# Editing a nanobody against endoribonuclease YbeY

The target is endoribonuclease YbeY from Polynucleobacter.

Target sequence: MPSQKYLVNTQFASTAIQNKWEPLLANAQLKKWIKAACKLPFEFTLRLVNAKEGLALNQAYRDGDHATNILTFSLNDEDSDLTKDTILADFVFCMPVIEKEAKAQGKEVLHHFIHLLVHGVLHAQGFDHEDPIEAEAMEALEIAILHRLKLENPYI

Starting nanobody, numbered sequentially along the chain: QVQLQESGGGLVQPGGSLRLSCAASGFTISKFMMYWVRQAPEKGLEWVSTIMAFDGSTYYKDSVKGRFTVSRDNAKNTLYLQMNSLKPEDAAQYYCARTGLIGSRGRRRLYRGQGTQVTVSS

Predicted structure:
Amino acid sequence: MPSQKYLVNTQFASTAIQNKWEPLLANAQLKKWIKAACKLPFEFTLRLVNAKEGLALNQAYRDGDHATNILTFSLNDEDSDLTKDTILADFVFCMPVIEKEAKAQGKEVLHHFIHLLVHGVLHAQGFDHEDPIEAEAMEALEIAILHRLKLENPYI
Amino acid sequence: QVQLQESGGGLVQPGGSLRLSCAASGFTISKFMMYWVRQAPEKGLEWVSTIMAFDGSTYYKDSVKGRFTVSRDNAKNTLYLQMNSLKPEDAAQYYCARTGLIGSRGRRRLYRGQGTQVTVSS
């Protein structure tokens, strides 16, 4: 039987970012975290960027005046059936923002990163949080996924 | 108004080359991640290549790496895909694209043109 596609590509905007984060983000580990949030076939790219690139992208796409933690982009056609088609998405993580948020919240940076990844993966599948009912459902699912992943923490 | 227009497709033999162009209007392509995607008949959309905003870093699907080159000309606001060593499995309708940010207003996931057909046959 042909294997299902579960592809993750990582991009590091600089050697400094790569040296710091790549050892914590092995491909098999990324697939494990993503598969907890997405049972459908996927092809995802994770790009880790600095504050300058994060700001530039947020300005271009949202007219934002600051870098944000994660930007989620879908590459699926507008009329794609996400329940049948391969889910195609890019996620851009602004690492300085994520580090700052984790410190402010008393969280491990890696755990905060995983939460944001799960959040983005749910978005890529069509979950939304602009409606209060949908936001509650999405948050409940995020919590459930994160609880399962804590039982399999690869860094303890 | 965001518009993308692809051109340069055609019929080539296996091993041949084509250069696709994508003229963009309504936005500055160097400020956005730009994509080449493709669709074969009765198949879903497939990612081919990305060129990043600002620094122009390029990324490719493994099956086209080393054969395809994405580039842009910022003065002409135009994206290109140079396709070399074409194979029958490369035959598809090719689209250049800019994504919409998920969570922004509107529901459009992908802004793309009408596409340009690439046919690879002997």

All structures and outcomes here are computed predictions that no measurement has verified.

## T99H

The binder's T99, in CDR3, rests against target residues F73, S74 and L75. Might T99H be expected to bind more poorly?

Yes, far poorer binding is expected, and the starting design remains the parent sequence. The mutant has no reliable placement on YbeY, perhaps because a histidine ring needs more room than this spot offers.

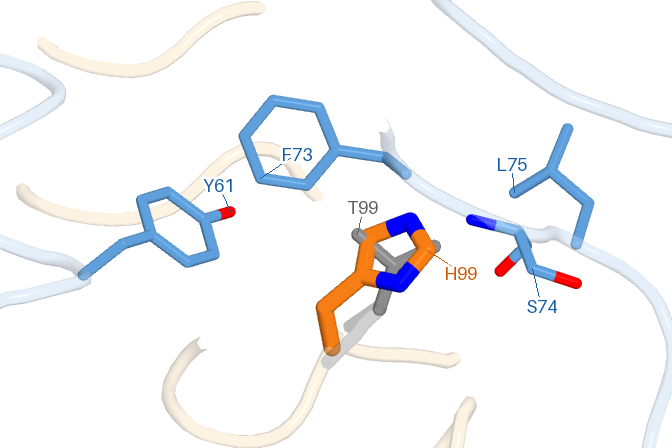
T99H beside target Y61, F73, S74 and L75, with the old side chain gray, the new one orange and target residues blue. Each close-up shows one of several predicted models, with close polar atoms joined by dashes; the text follows the consensus of the predictions, so the two can differ.

## G103K

G103, in the binder's CDR3, only brushes the target's E130. Does G103K damage the interface?

Yes, binding is predicted to suffer. Lysine could in principle pair with the glutamate, but no dependable complex emerges. The loop may need glycine's backbone freedom here.

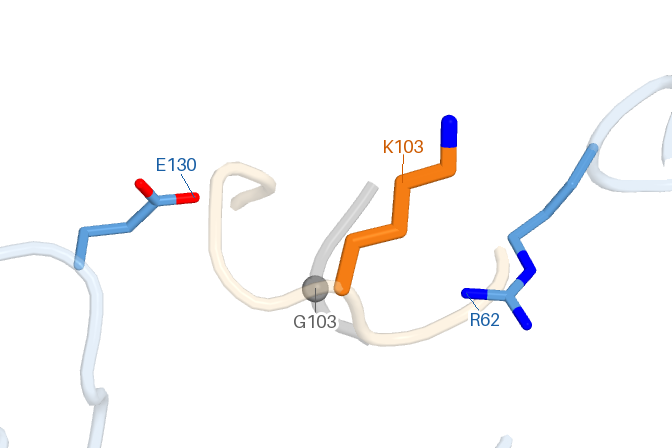
G103K with target residues R62 and E130.

## F32Y

In CDR1, the binder's F32 lies against target A60 and Y61. Is the nanobody a worse binder after F32Y?

Yes, it is predicted to bind worse, and its position becomes uncertain. Tyrosine adds only a hydroxyl, which may crowd this nonpolar contact or lack a hydrogen-bond partner.

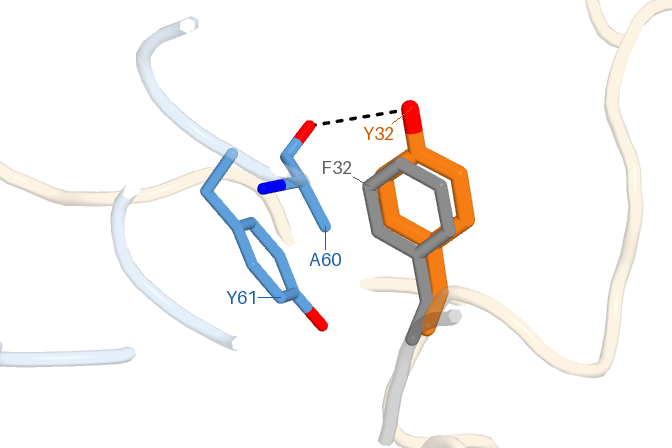
F32Y beside target A60 and Y61.

## I102T

The binder's I102, in CDR3, shares a backbone-to-backbone hydrogen bond with target T72 and nestles against T72, S74 and H123. What is I102T likely to do to binding?

It is expected to diminish it. No trustworthy structure shows why, but threonine is shorter and more polar, and probably covers this patch less well.

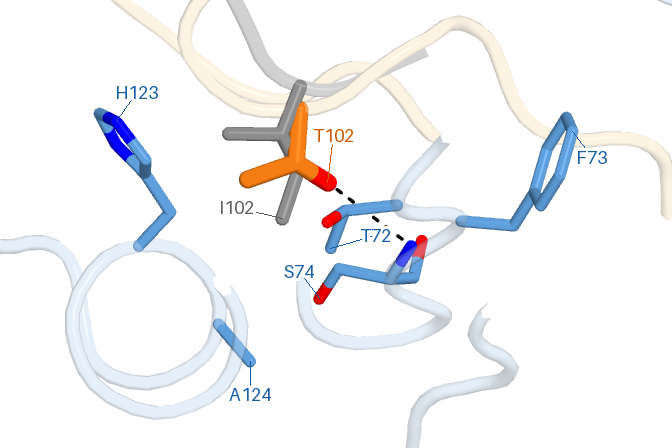
I102T among target residues T72, F73, S74, H123 and A124.

## G100N

G100, also in the binder's CDR3, skims target T72, F73 and S74. Could G100N cost the binder some of its grip?

Yes, the predicted grip loosens, and the binding arrangement is unclear. A side chain here may keep the loop from lying close to the target strand.

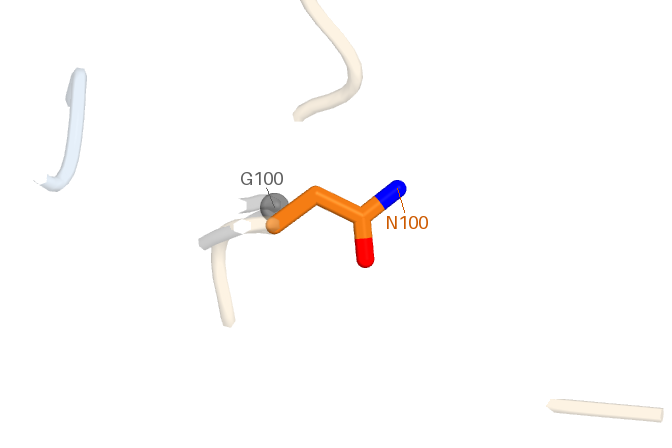
G100N, with no target residue close enough to be drawn.

## S57Y

The binder's S57, in CDR2, has no lasting contact with YbeY. Does S57Y leave binding better or worse?

Worse, according to the prediction, which cannot place the mutant with confidence. The contacts do not explain this result.

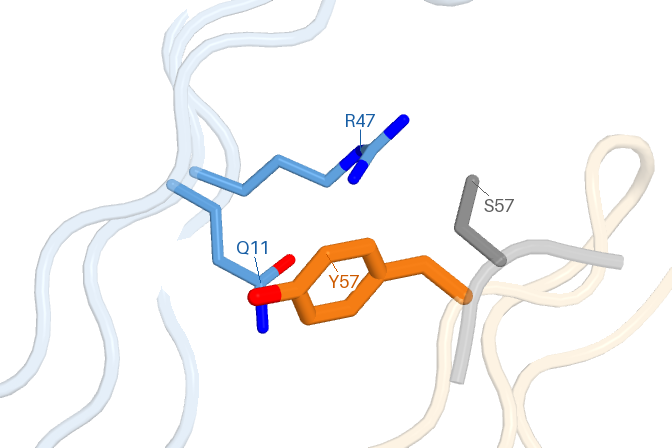
S57Y with target residues Q11 and R47.

## T99A

The binder still has threonine at position 99, against target F73, S74 and L75. Might T99A be expected to weaken binding?

No, stronger binding is expected, and T99A joins the parent sequence. A99 keeps the L75 contact. Next door, binder G100 gains a backbone-to-backbone hydrogen bond with target S74, and the backbone of binder R105 bonds to target E130, though binder L110 loses touch with target N76. A smaller side chain plausibly lets CDR3 settle closer to the strand, which would also account for histidine's poor showing.

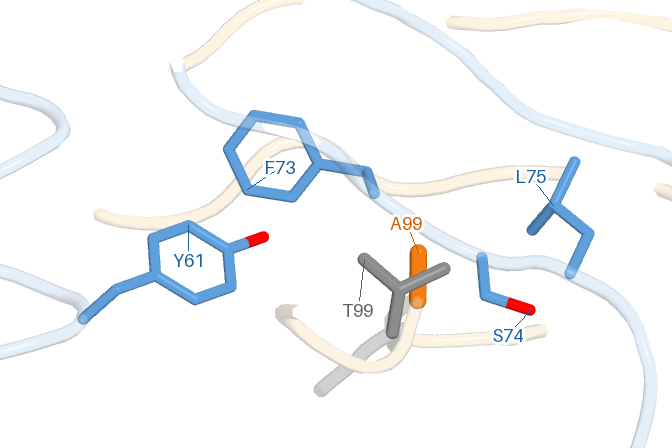
T99A beside target Y61, F73, S74 and L75.

## L101N

The binder's L101, in CDR3, sits among target Y61, R62, L71 and F73. Does L101N harm the interface?

Yes, predicted binding suffers greatly, with no convincing complex. Asparagine is close to leucine in size, so the likely problem is a polar amide in a largely hydrophobic pocket.

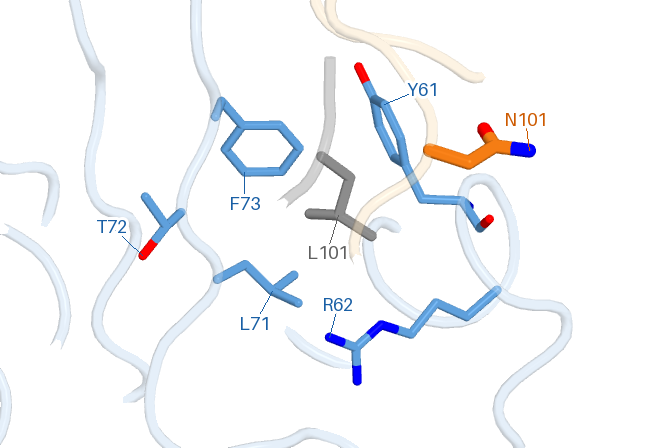
L101N laid onto the parent's pose, with target Y61, R62, L71, T72 and F73.

## M33L

In CDR1, the binder's M33 makes a backbone hydrogen bond to target Y61 and presses against F73 and V92. Is the M33L mutant a worse binder than the parent sequence?

Yes, it is predicted to bind far worse, and its placement is unreliable. Leucine is hydrophobic too, so shape seems to matter: its branched end may not fit where slender, flexible methionine does.

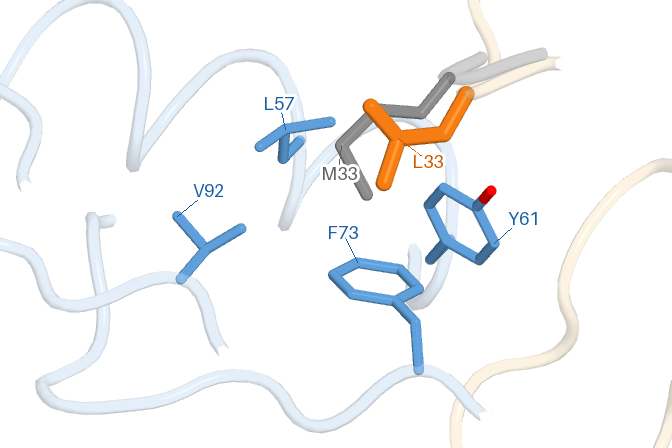
M33L among target residues L57, Y61, F73 and V92.

## G106K

G106, in the binder's CDR3, grazes target D128 and E130. What is G106K likely to do to binding?

Likely nothing: predicted binding is about the same, and the edit is not kept. K106 forms a salt bridge with target D63, and binder S104 and R107 both reach target Y61, while binder R105 loses its bond to target E130. These changes may offset one another, and salt bridges exposed to water often add little.

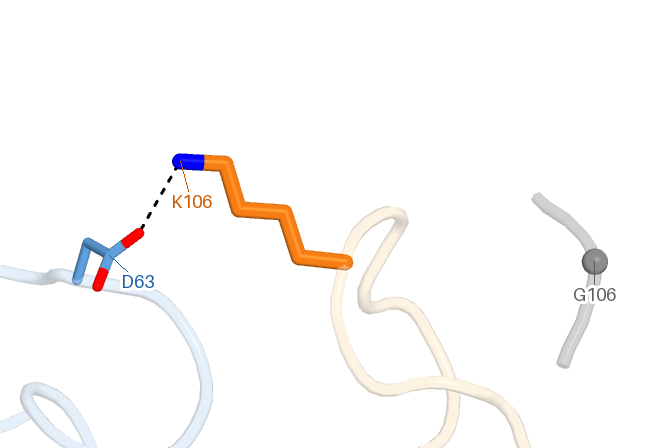
G106K near target D63, with the old binder laid onto the new pose.

## M33G

The side chain of binder M33 reaches target F73 and V92. Could removing it with M33G loosen the binder's hold?

Yes, the modelled hold weakens sharply, and no clear binding position remains. Glycine probably leaves a gap over the hydrophobic patch. Together with M33L, this suggests the site needs both filling and a particular shape.

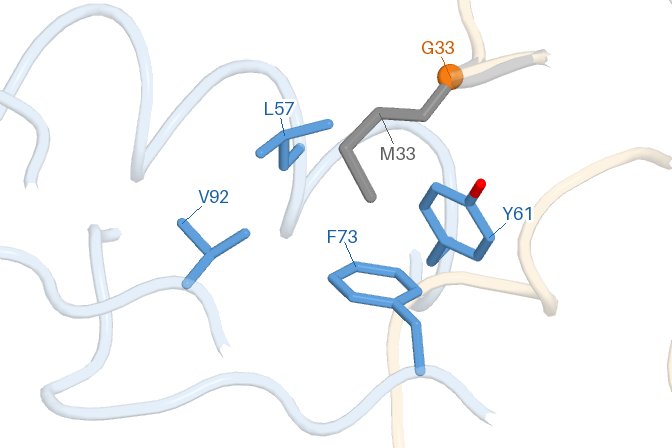
M33G laid onto the parent's pose, with target L57, Y61, F73 and V92.

## L110R

The binder's L110, late in CDR3, leans on target L75 and D77. Does L110R bind better or worse than the parent sequence?

It is predicted to bind worse. R110 gains a salt bridge with target D77 and a hydrogen bond to the N76 backbone, but gives up L75. Elsewhere, binder R107 pairs with target D63, and binder R105 releases target E130. The new polar contacts apparently do not repay the loss of leucine's hydrophobic fit.

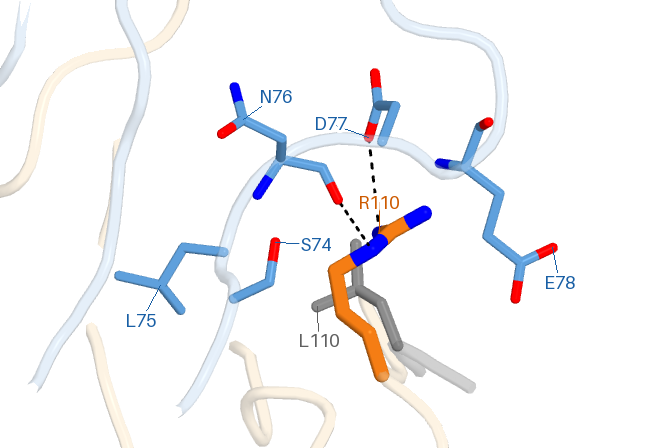
L110R beside target residues S74 through E78.

## L110W

L110W puts a large aromatic side chain at the same binder position, where leucine meets target L75 and D77. Might this mutant bind more poorly?

Yes, much poorer binding is expected. No credible complex is found, which suggests that tryptophan is too bulky for the space.

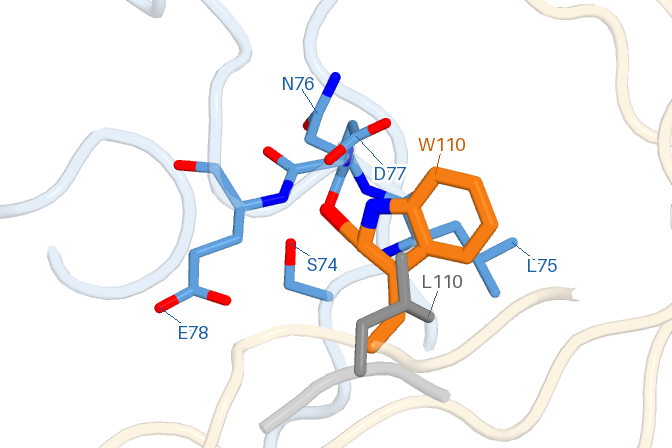
L110W beside target residues S74 through E78.

## M52W

In CDR2, the binder's M52 lies against target R47. Does M52W damage the interface?

No, it is predicted to benefit binding greatly, and it joins T99A in the parent sequence. W52 keeps the R47 contact, reaches target V92 and hydrogen-bonds to target E53. The indole seems well suited here, offering a flat face to arginine, nonpolar surface to valine and an NH to glutamate.

Binder M33, F54 and R109 also gain packing against target Y61, L57 and E78, respectively, while binder R105 loses its bond to target E130.

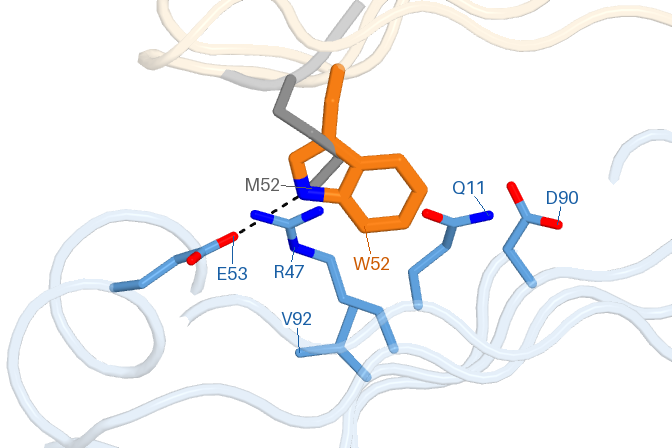
M52W among target residues Q11, R47, E53, D90 and V92.

## R108G

The binder's R108, in CDR3, forms a salt bridge with target E78 in the starting design but now hardly reaches it. Is the nanobody a worse binder after R108G?

No, it is predicted to bind about the same, and the parent sequence stays. G108 makes no stable contact. Binder L45 picks up target L88, and binder R109 loses target E78. The arginine at 108 seems to contribute little in this background.

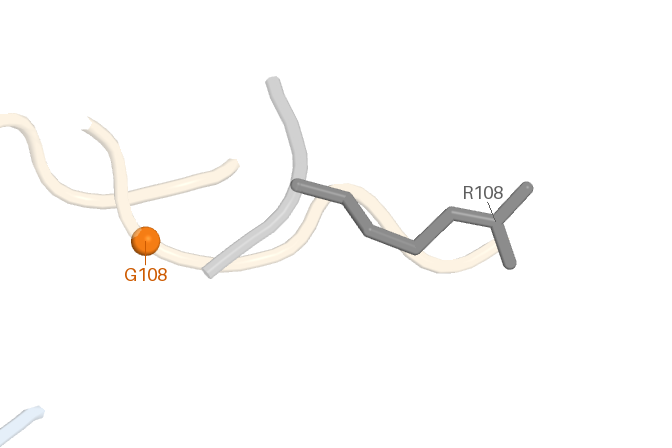
R108G, with the old binder laid onto the new pose and no target residue near enough to draw.

## L110Q

Binder L110 still touches target L75 and D77. What is L110Q likely to do to binding?

It is expected to reduce it. Q110 stays against L75 and hydrogen-bonds to its backbone, but loses D77. Taken with arginine and tryptophan, this points to a preference for a medium-sized nonpolar side chain.

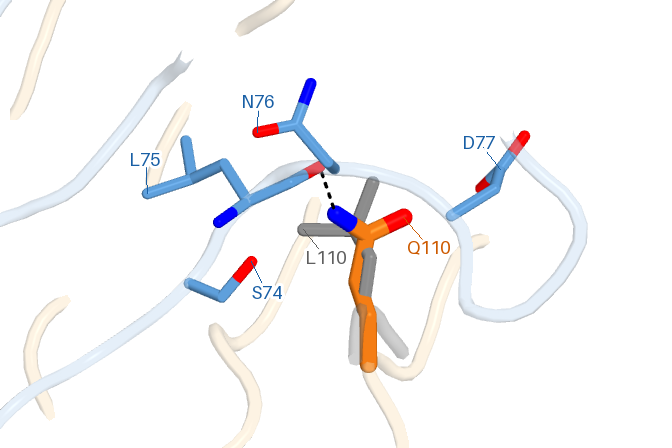
L110Q beside target S74, L75, N76 and D77.

## R109F

The binder's R109, in CDR3, hydrogen-bonds to the backbone of target D77 and S80 and lies along E78 and L82. Could R109F cost the binder some grip?

Yes, the computed grip loosens, and the edit is dropped. F109 finds no steady partner, although binder Q39 now touches target L82. The likely cause is that phenylalanine's side chain cannot donate hydrogen bonds to this target loop.

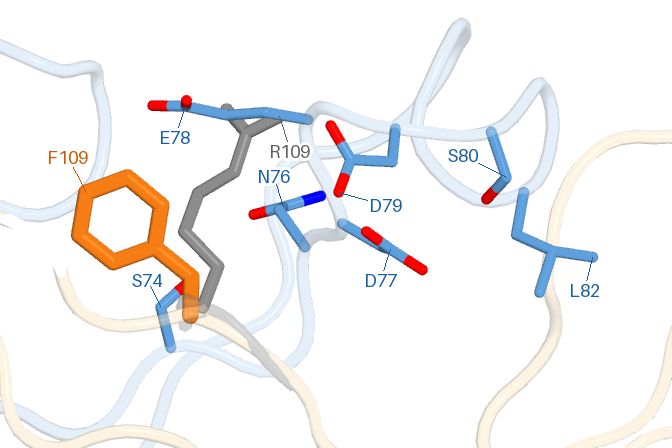
R109F with target residues including D77, E78, S80 and L82.

## T99A+M52W

The best design overall is T99A+M52W, which is predicted to bind far better than the starting nanobody.

Final sequence: QVQLQESGGGLVQPGGSLRLSCAASGFTISKFMMYWVRQAPEKGLEWVSTIWAFDGSTYYKDSVKGRFTVSRDNAKNTLYLQMNSLKPEDAAQYYCARAGLIGSRGRRRLYRGQGTQVTVSS

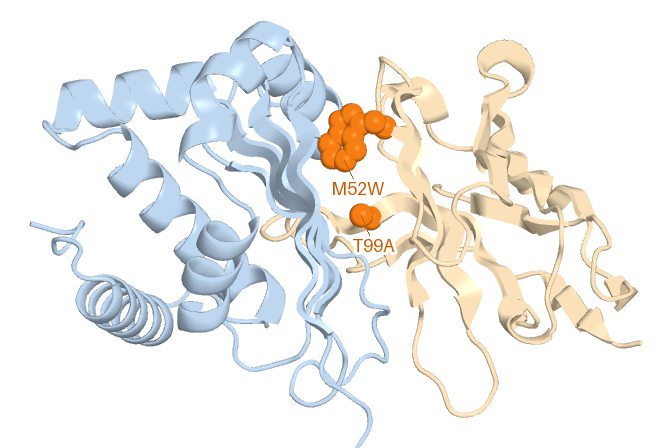
The whole T99A+M52W complex, with the target pale blue, the binder pale orange and the changed side chains as orange spheres.

## What YbeY wants from a binder

The predictions favor a CDR3 that lies close along target L71 to L75. Small binder residues, A99 and G100, appear to make room for backbone pairing, while hydrophobic L101 and I102 supply the packing. Further along the binder, position 109 favors arginine for bonding to the backbone of target D77 and S80, and position 110 favors leucine against target L75.

In the binder's CDR1, the preferred residues are phenylalanine at 32, against target A60 and Y61, and flexible methionine at 33, among target L57, Y61 and F73. In CDR2, position 52 is where extra size pays, with tryptophan engaging target R47, E53 and V92.

The predictions argue against added bulk at binder positions 57, 99 and 110, polar replacements at 32, 101, 102 and 110, and branching or truncation at 33. Glycine also beats the alternatives tried at 100 and 103. Positions 106 and 108 are more tolerant, but a new salt bridge alone is no reason to expect tighter binding.